# Sequence edits to a nanobody against an MmcQ/YjbR family DNA-binding protein

The target is an MmcQ/YjbR family DNA-binding protein from Hyphomicrobiales.

Target sequence: MTPEDVRRIALELPAATEKSHFGKPDFRVRDRVFATLPEDGNAVVKLTRDQQEMMCAAEPAVFRPVDGGWGKQGWTLVMLAVADEKTLRSVLVTVWRNTAPATLRKAFDLAGGGNRIDVGQRN

Starting design, a nanobody, with each chain numbered sequentially from its first residue: QVQLVESGGGVVQPGRSLRLSCAASGSTFRIFIIGWYRQAPGKQRELVASIFRPLDTRNYADSVKGRFTISRDNSKNTMYLQMNSLKPEDTAVYYCYADLDADEDDDEDSELDYWGQGTQVTVSS

Backbone model:
Amino acid sequence: MTPEDVRRIALELPAATEKSHFGKPDFRVRDRVFATLPEDGNAVVKLTRDQQEMMCAAEPAVFRPVDGGWGKQGWTLVMLAVADEKTLRSVLVTVWRNTAPATLRKAFDLAGGGNRIDVGQRN
Amino acid sequence: QVQLVESGGGVVQPGRSLRLSCAASGSTFRIFIIGWYRQAPGKQRELVASIFRPLDTRNYADSVKGRFTISRDNSKNTMYLQMNSLKPEDTAVYYCYADLDADEDDDEDSELDYWGQGTQVTVSS
């Protein structure tokens, strides 16, 4: 995948907007950042620690914690060159959901979501 | 939850140097972007330099590349802008800027971007 693929997928999500400074975009919902493109070829996202552990264990070639204390907070590199579209969509929906207001999440879930939704966790 | 205090502005002749400082306090752990904007009279505020903290990635406006250097001292929660070879076109109010990662206590109305009060830089003969 590429930085343009991140842009395309992120902007499909409800109320997603782009801010770009010198060709380094980030993607926001209600001005809250959920994904960044701080360098060529990789995205950086903030996952919960549980999400980070699970994704890094499942796909260690795609997901890697950033170095140091930032990685311990959940900040995670997404290696776009080896990520497929399914994986990229899944992580972008995940971080959008972590950030979006509950009203937007509920509307997204009722519309079928970008991915399969666990009905047992619906509130 | 974050306060930003700039210092180091002043009046200097062309070709001279200044060093701006931005002291951050409060919930500084949440700051994932910190940097400098400037606003010249009659112009829009523009980004000069920034740090994306998780990767320590630094970016500069083309107009200042090679002349300005952004840096940090984590032990003091302080960011610096070293401005060398100053030109009259660099005359502006310089603002420290911080973008915070949202936390669970923030609601939709919470501000996540913080600004200093600004420091004047004047480059004239």
């Amino acid at each position: 995948m590429t930085p343009e693929d991140v842009r395309r997928i992120a902007l499909e999500l409800p109320a997603a907007t782009e801010k770009s400074h010198f060709g380094k975009p980030d993607f926001r919902v209600r001005d809250r950042v959920f994904a960044t493109l701080p360098e060529d070829g990789n995205a950086v996202v903030k996952l919960t620690r549980d999400q980070q552990e699970m994704m890094c264990a499942a796909e260690p070639a795609v997901f890697r914690p950033v170095d140091g204390g930032w990685g311990k907070q959940g900040w995670t590199l997404v290696m776009l060159a080896v990520a497929d579209e399914k994986t990229l969509r899944s992580v972008l929906v995940t971080v959008w959901r972590n950030t979006a207001p509950a009203t937007l999440r509920k509307a997204f879930d009722l519309a079928g979501g970008g991915n399969r939704i666990d009905v047992g966790q619906r509130n | 939850q974050v306060q930003l205090v700039e210092s180091g502005g002043g009046v200097v002749q062309p070709g001279r140097s200044l060093r701006l400082s931005c002291a951050a306090s409060g919930s500084t752990f949440r700051i994932f972007i910190i940097g400098w904007y400037r606003q010249a009279p009659g112009k829009q505020r523009e980004l000069v330099a920034s740090i994306f903290r998780p990767l320590d990635t630094r970016n500069y406006a083309d107009s200042v590349k090679g002349r300005f250097t952004i840096s940090r001292d984590n032990s003091k929660n302080t960011m610096y802008l070293q401005m060398n070879s100053l030109k009259p076109e660099d005359t502006a109010v310089y603002y420290c800027y911080a973008d915070l990662d949202a936390d669970e206590d923030d609601d939709e109305d919470s501000e996540l971007d913080y600004w200093g009060q600004g420091t004047q830089v004047t480059v004239s003969s």

All structures here are computed, and the effect of each edit is inferred from a structure prediction model's confidence in the interface, not measured.

1. The first design carries two edits, P54T in CDR2 and D101W in CDR3. In the starting design, the binder's P54 rests against the target's W70 and W75, while its D101 lies against K46 and W75 and forms a salt bridge with K46. Introduce P54T and D101W together and what you get is a large predicted decline in binding, so the starting design remains the best so far. Both new residues still reach the same target residues, but the salt bridge is gone, and the binder's F52 loses T36 and V44. The lost charge pairing may contribute, though the two edits cannot be separated here.

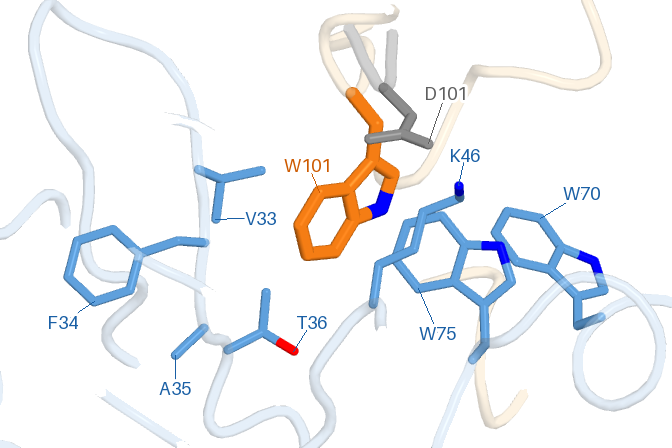
Close-up of D101W, with the old side chain in gray, the new one in orange and target residues including V33, K46 and W75 in blue. Only one of the repeated predictions is pictured each time, with dashes for its possible hydrogen bonds; only those that persist from model to model count as bonds in the text.

2. The next edit is F29I, in CDR1. The binder's F29 sits at the edge of the interface, making only slight contact with the target's W70 and Q73. The F29I substitution is predicted to be roughly neutral with respect to affinity for the target, and it is not carried forward. I29 keeps the same slight contacts. Both side chains are hydrophobic, and so peripheral a position probably has little influence on binding.

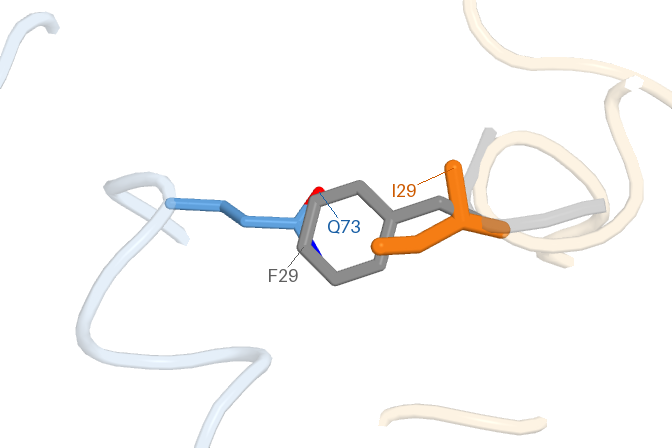
Close-up of F29I beside the target's Q73.

3. Two CDR3 edits follow, D99F and S110N. The binder's D99 forms a salt bridge with the target's R28, and its S110 lies at the margin of R32. For the D99F, S110N variant, the interface with the target is predicted to bind far worse, and the best design so far is unchanged. The model does not settle on a reliable arrangement, so no new contacts can be read. Phenylalanine has no charge to pair with R28, which is a likely part of the loss, but S110N is not tested separately.

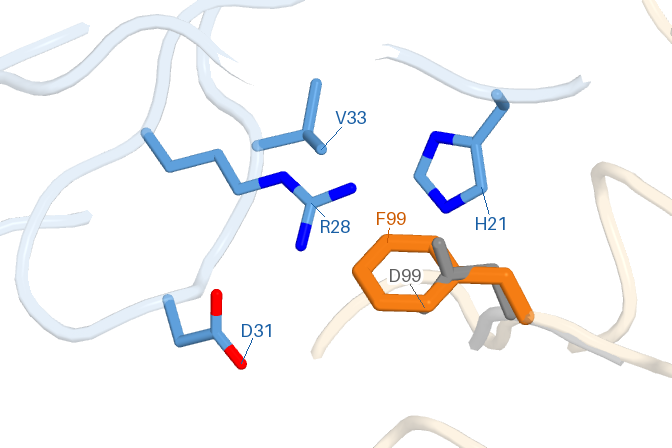
Close-up of D99F near the target's H21, R28, D31 and V33.

4. This design combines F32M in CDR1 with D106E in CDR3. The binder's F32 lies against the target's V33, W70 and W75, a largely aromatic surface, whereas D106 only grazes R32. Introduce F32M and D106E and what you get is a large predicted decline in binding, and neither edit is kept. Again the predicted placement is too uncertain to give contacts. Methionine is hydrophobic but not aromatic, so it may be a poorer partner for the two tryptophans; this pair alone cannot show which edit matters.

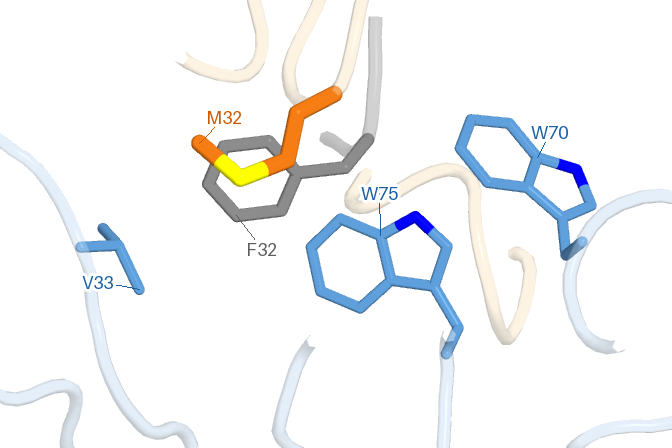
Close-up of F32M facing the target's V33, W70 and W75.

5. The edit here is R53F, in CDR2. The binder's R53 lies against the target's W70. The R53F substitution is predicted to reduce affinity for the target, by a plain margin, and R53 stays. F53 still contacts W70, so the listed contacts do not explain the result. The change does remove a positive charge, but nothing in the predicted interface shows what that charge contributes.

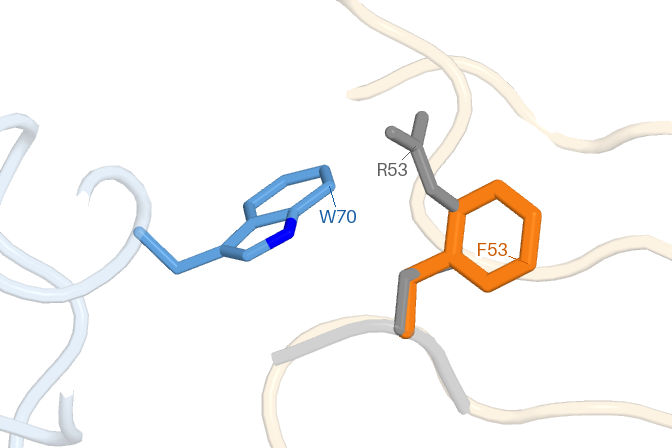
Close-up of R53F against the target's W70.

6. D106E now appears alone. The binder's D106 makes slight contact with the target's R32 from CDR3. For the D106E variant, the interface with the target is predicted to bind about equally well, and the best design so far is still the starting one. E106 keeps the slight contact and the negative charge, which probably accounts for the small effect. Elsewhere, the binder's E108 loses P101 and its D99 comes close to the target's D26, a like charge. Set beside the fourth design, this result suggests that F32M is behind most of that loss.

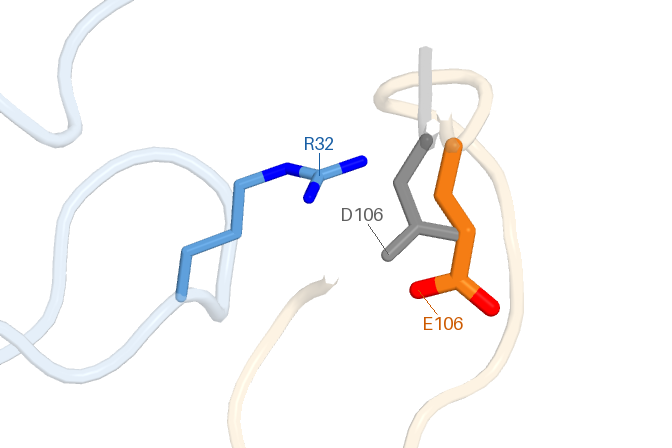
Close-up of D106E near the target's R32.

7. Two edits are made together, I33V in CDR1 and F52E in CDR2. The binder's I33 only brushes the target's D26, but F52 sits against T36, P38 and V44. Introduce I33V and F52E and what you get is a large predicted decline in binding; both are dropped. The binder shifts on the target. V33 now meets H21, while E52 has only slight contact with H21 and K24, and D101 loses K46 and W75. A charged glutamate is probably a poor substitute for phenylalanine beside P38 and V44, even with K24 nearby, though I33V may also play a part.

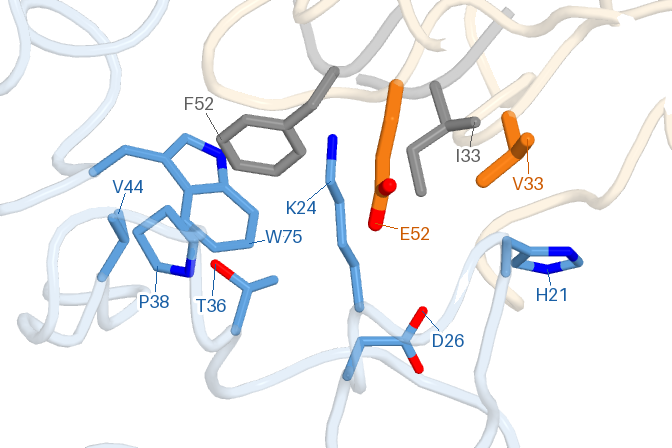
Close-up of I33V and F52E, with target residues including H21, K24, T36, P38 and V44.

8. D101W returns, this time with L112M, also in CDR3. The binder's D101 contacts the target's K46 and W75 and pairs in charge with K46; its L112 lies against R32. The D101W and L112M substitutions together are predicted to enhance affinity for the target, by a plain margin, and both are carried forward in the new best design so far. W101 keeps K46 and W75 and adds V33, while M112 still touches R32. The larger aromatic surface of tryptophan plausibly compensates for the lost salt bridge, but the share owed to L112M is unknown. The result also shows that D101W need not be harmful, which casts some suspicion on P54T in the first design.

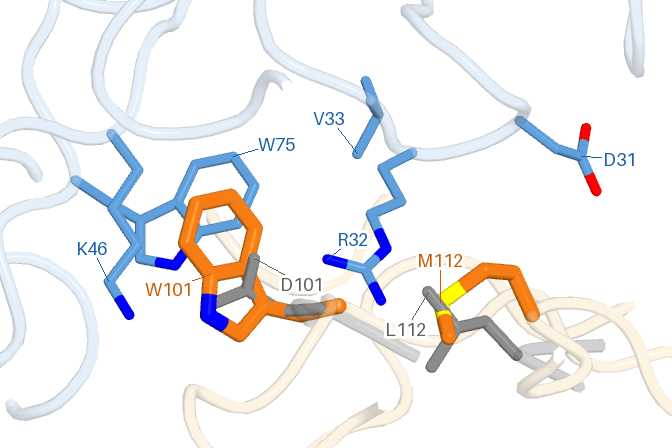
Close-up of D101W and L112M near the target's D31, R32, V33, K46 and W75.

9. Two CDR1 edits are tried on this new background, I31L and G35N. The binder's I31 makes slight contact with the target's W70, and G35 has no steady contact with the target. For the I31L, G35N variant, the interface with the target is predicted to bind no differently, to within a small margin, and the edits are not kept. L31 behaves like I31, as expected for side chains of similar size and character. N35 gains a hydrogen bond to H21, yet this brings no visible benefit.

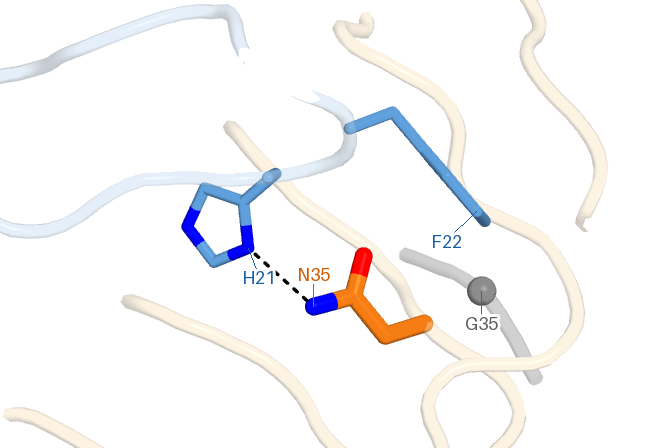
Close-up of G35N near the target's H21 and F22.

10. The edit is F32Y, in CDR1. In the best design so far, the binder's F32 touches the target's V33 and W75. Introduce F32Y and what you get is essentially no predicted shift in binding, so F32 remains. Y32 holds both contacts and adds hydrogen bonds to D26 and R28. Keeping the aromatic ring probably preserves the contact that matters here, while the added polar contacts earn no clear gain.

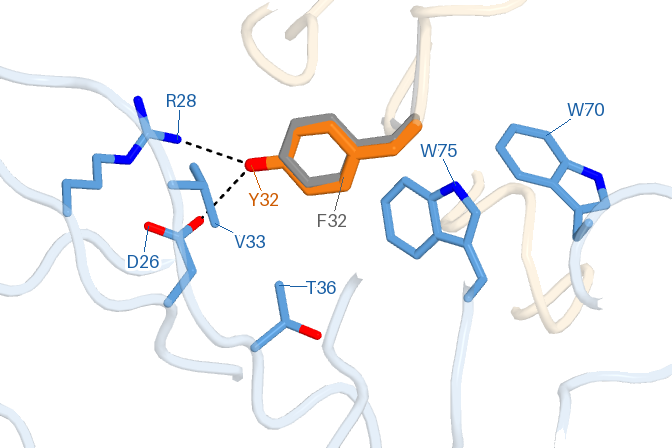
Close-up of F32Y, with target residues including D26, R28, V33 and W75.

11. F29L revisits the edge of CDR1, where the binder's F29 lightly touches the target's W70. The F29L substitution is predicted to be about neutral with respect to affinity for the target, and it is not carried forward. L29 stays near W70 and also brushes Q73. As with isoleucine, one hydrophobic residue replaces another at a position with little contact to lose.

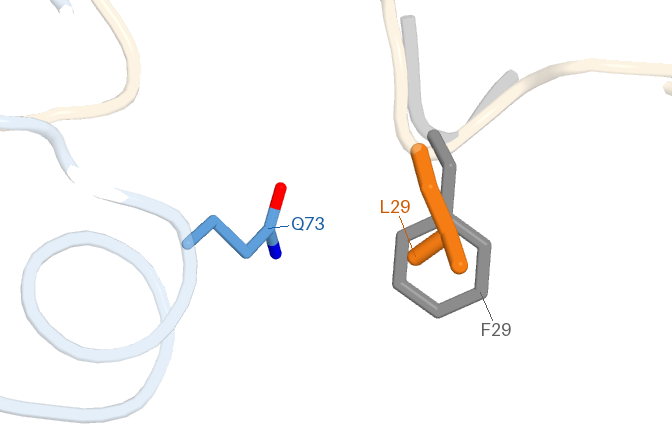
Close-up of F29L beside the target's Q73.

12. The edit is D106S, in CDR3. In the best design so far, the backbone of the binder's D106 hydrogen-bonds to the target's R32. For the D106S variant, the interface with the target is predicted to bind much as before, and D106 is retained. S106 makes the same backbone hydrogen bond. Since that contact does not come from the side chain, losing the negative charge probably costs little.

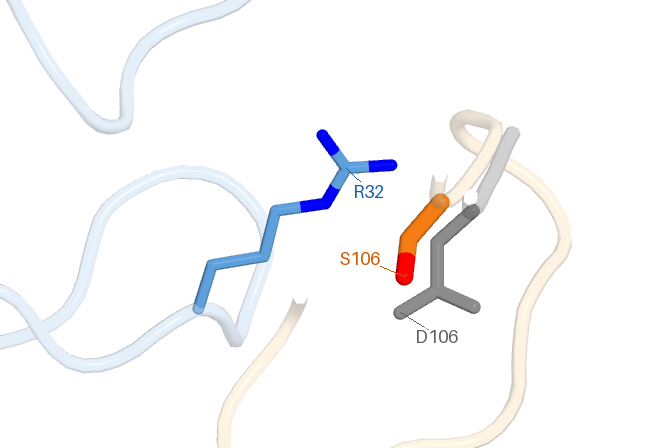
Close-up of D106S near the target's R32.

13. This design pairs F52R in CDR2 with W101D in CDR3, the latter restoring the starting residue. The binder's F52 lies against the target's T36, P38 and V44, and its W101 against V33, K46 and W75. Introduce F52R and W101D and what you get is a plain predicted decline in binding, so both F52 and W101 stay. The binder shifts again. R52 contacts K24 and hydrogen-bonds to the backbone of K24 and P25, and D101 recovers its salt bridge with K46, but M112 loses R32. Placing R52 beside K24, a like charge, may be unfavorable, though the two edits are not separated.

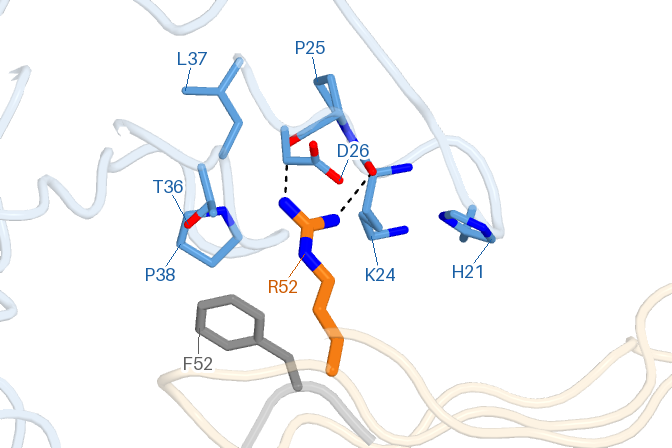
Close-up of F52R, with target residues including K24, P25, T36 and P38.

14. S50F in CDR2 is combined with E108M in CDR3. The binder's S50 touches the target's F22, and its E108 touches P101. The S50F and E108M substitutions together are predicted to be roughly neutral with respect to affinity for the target, and neither is kept. F50 adds H21 to its contacts, and M108 adds R30 and R32. The contacts do not explain why this wider reach brings no gain; a benefit from one edit could be hidden by a cost from the other.

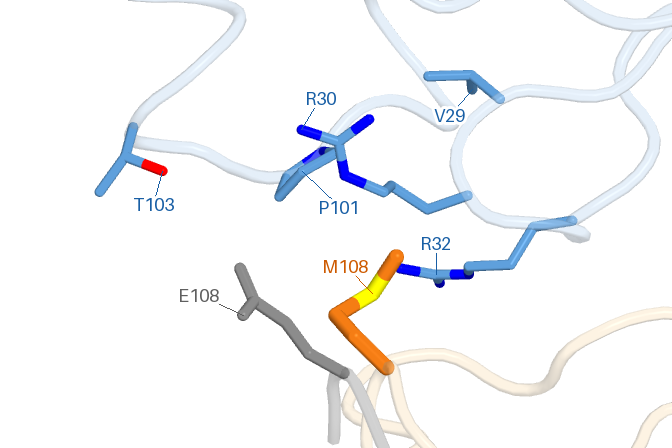
Close-up of E108M, with target residues including R30, R32 and P101.

15. The edit is F52Y, in CDR2. The binder's F52 lies against the target's T36, P38 and V44. For the F52Y variant, the interface with the target is predicted to bind better, by a plain margin, and the edit joins D101W and L112M in the new best design so far. Y52 keeps all three contacts and adds a hydrogen bond to T36. Nearby, W101 gains contact with T36 and a hydrogen bond to the backbone of V33, while F32 trades W75 for T36. Tyrosine probably suits this spot because it keeps the aromatic ring and adds a polar group next to a threonine.

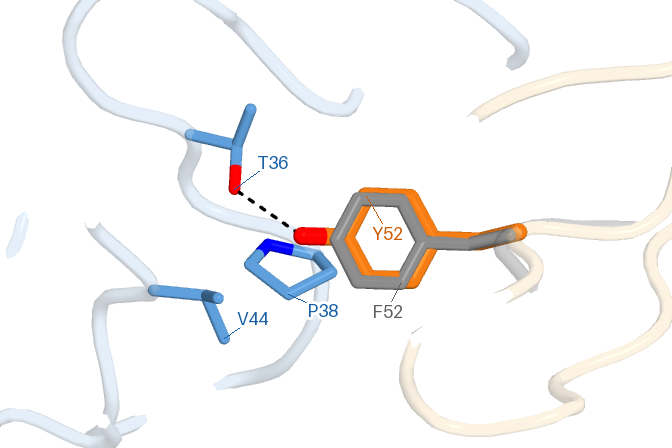
Close-up of F52Y against the target's T36, P38 and V44.

16. N59S, in CDR2, comes next. The binder's N59 touches the target's F22. Introduce N59S and what you get is little or no predicted shift in binding, and N59 is retained. S59 still touches F22 and gains a hydrogen bond to K24, while the binder's Y97 loses one to K19. Both residues are small and polar, and the gain and loss may roughly cancel.

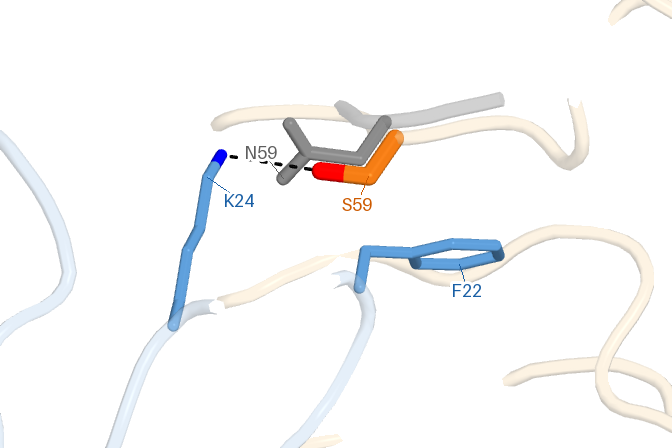
Close-up of N59S near the target's F22 and K24.

17. The edit is L55E, in CDR2. The binder's L55 sits among the target's P38, E39, V44, V66 and L77, a mostly hydrophobic group. The L55E substitution is predicted to reduce affinity for the target by a large margin, and L55 stays. E55 keeps only P38, and Y52 loses both its hydrogen bond to T36 and its contact with P38. A negative charge is probably unwelcome both among hydrophobic residues and near the acidic E39.

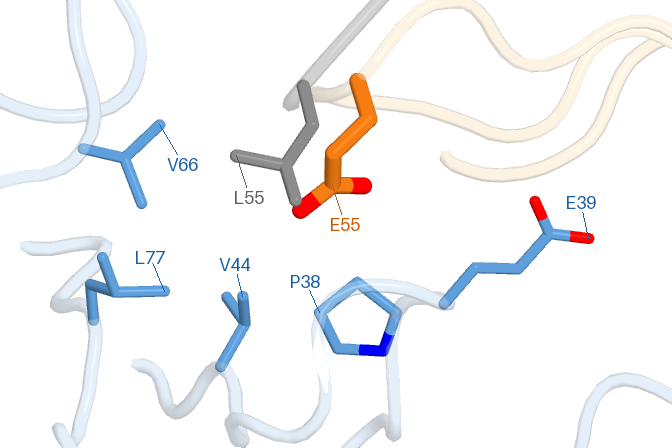
Close-up of L55E among the target's P38, E39, V44, V66 and L77.

The overall best design therefore carries F52Y, D101W and L112M, and its binding is predicted to be far better than that of the starting design.

Final design: QVQLVESGGGVVQPGRSLRLSCAASGSTFRIFIIGWYRQAPGKQRELVASIYRPLDTRNYADSVKGRFTISRDNSKNTMYLQMNSLKPEDTAVYYCYADLWADEDDDEDSEMDYWGQGTQVTVSS

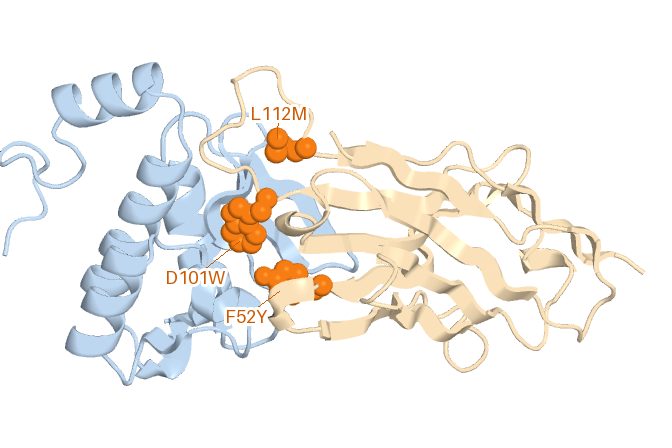
The whole final complex, with the target in pale blue, the binder in pale orange and the side chains that differ from the start as orange spheres.

**What this target wants from a binder**

The predictions favor a hydrophobic and aromatic core framed by charge pairs. Position 55 needs a hydrophobic side chain such as leucine to fill the space among the target's P38, V44, V66 and L77; glutamate there is strongly disfavored. Position 52 favors an aromatic residue, and tyrosine over phenylalanine, beside T36, P38 and V44. Glutamate and arginine both fare worse there, though each was tested alongside another edit. Position 32 accepts phenylalanine or tyrosine, while methionine looks unsuitable.

At position 101, tryptophan makes broad contact around V33, K46 and W75. It is favored together with L112M, whose own share is unresolved, but fares badly alongside P54T, so keeping P54 is the cautious choice. R53 is preferred to phenylalanine, for reasons the contacts leave open. An acidic residue at position 99 suits the target's basic K19 and R28, although its replacement was tested only together with S110N.

Positions 29, 59 and 106 tolerate the modest changes tried, and they offer little predicted return. The broader caution is to avoid placing charge in the hydrophobic pocket, and not to assume that an extra hydrogen bond or a wider contact will improve binding: at this interface, several such additions change almost nothing.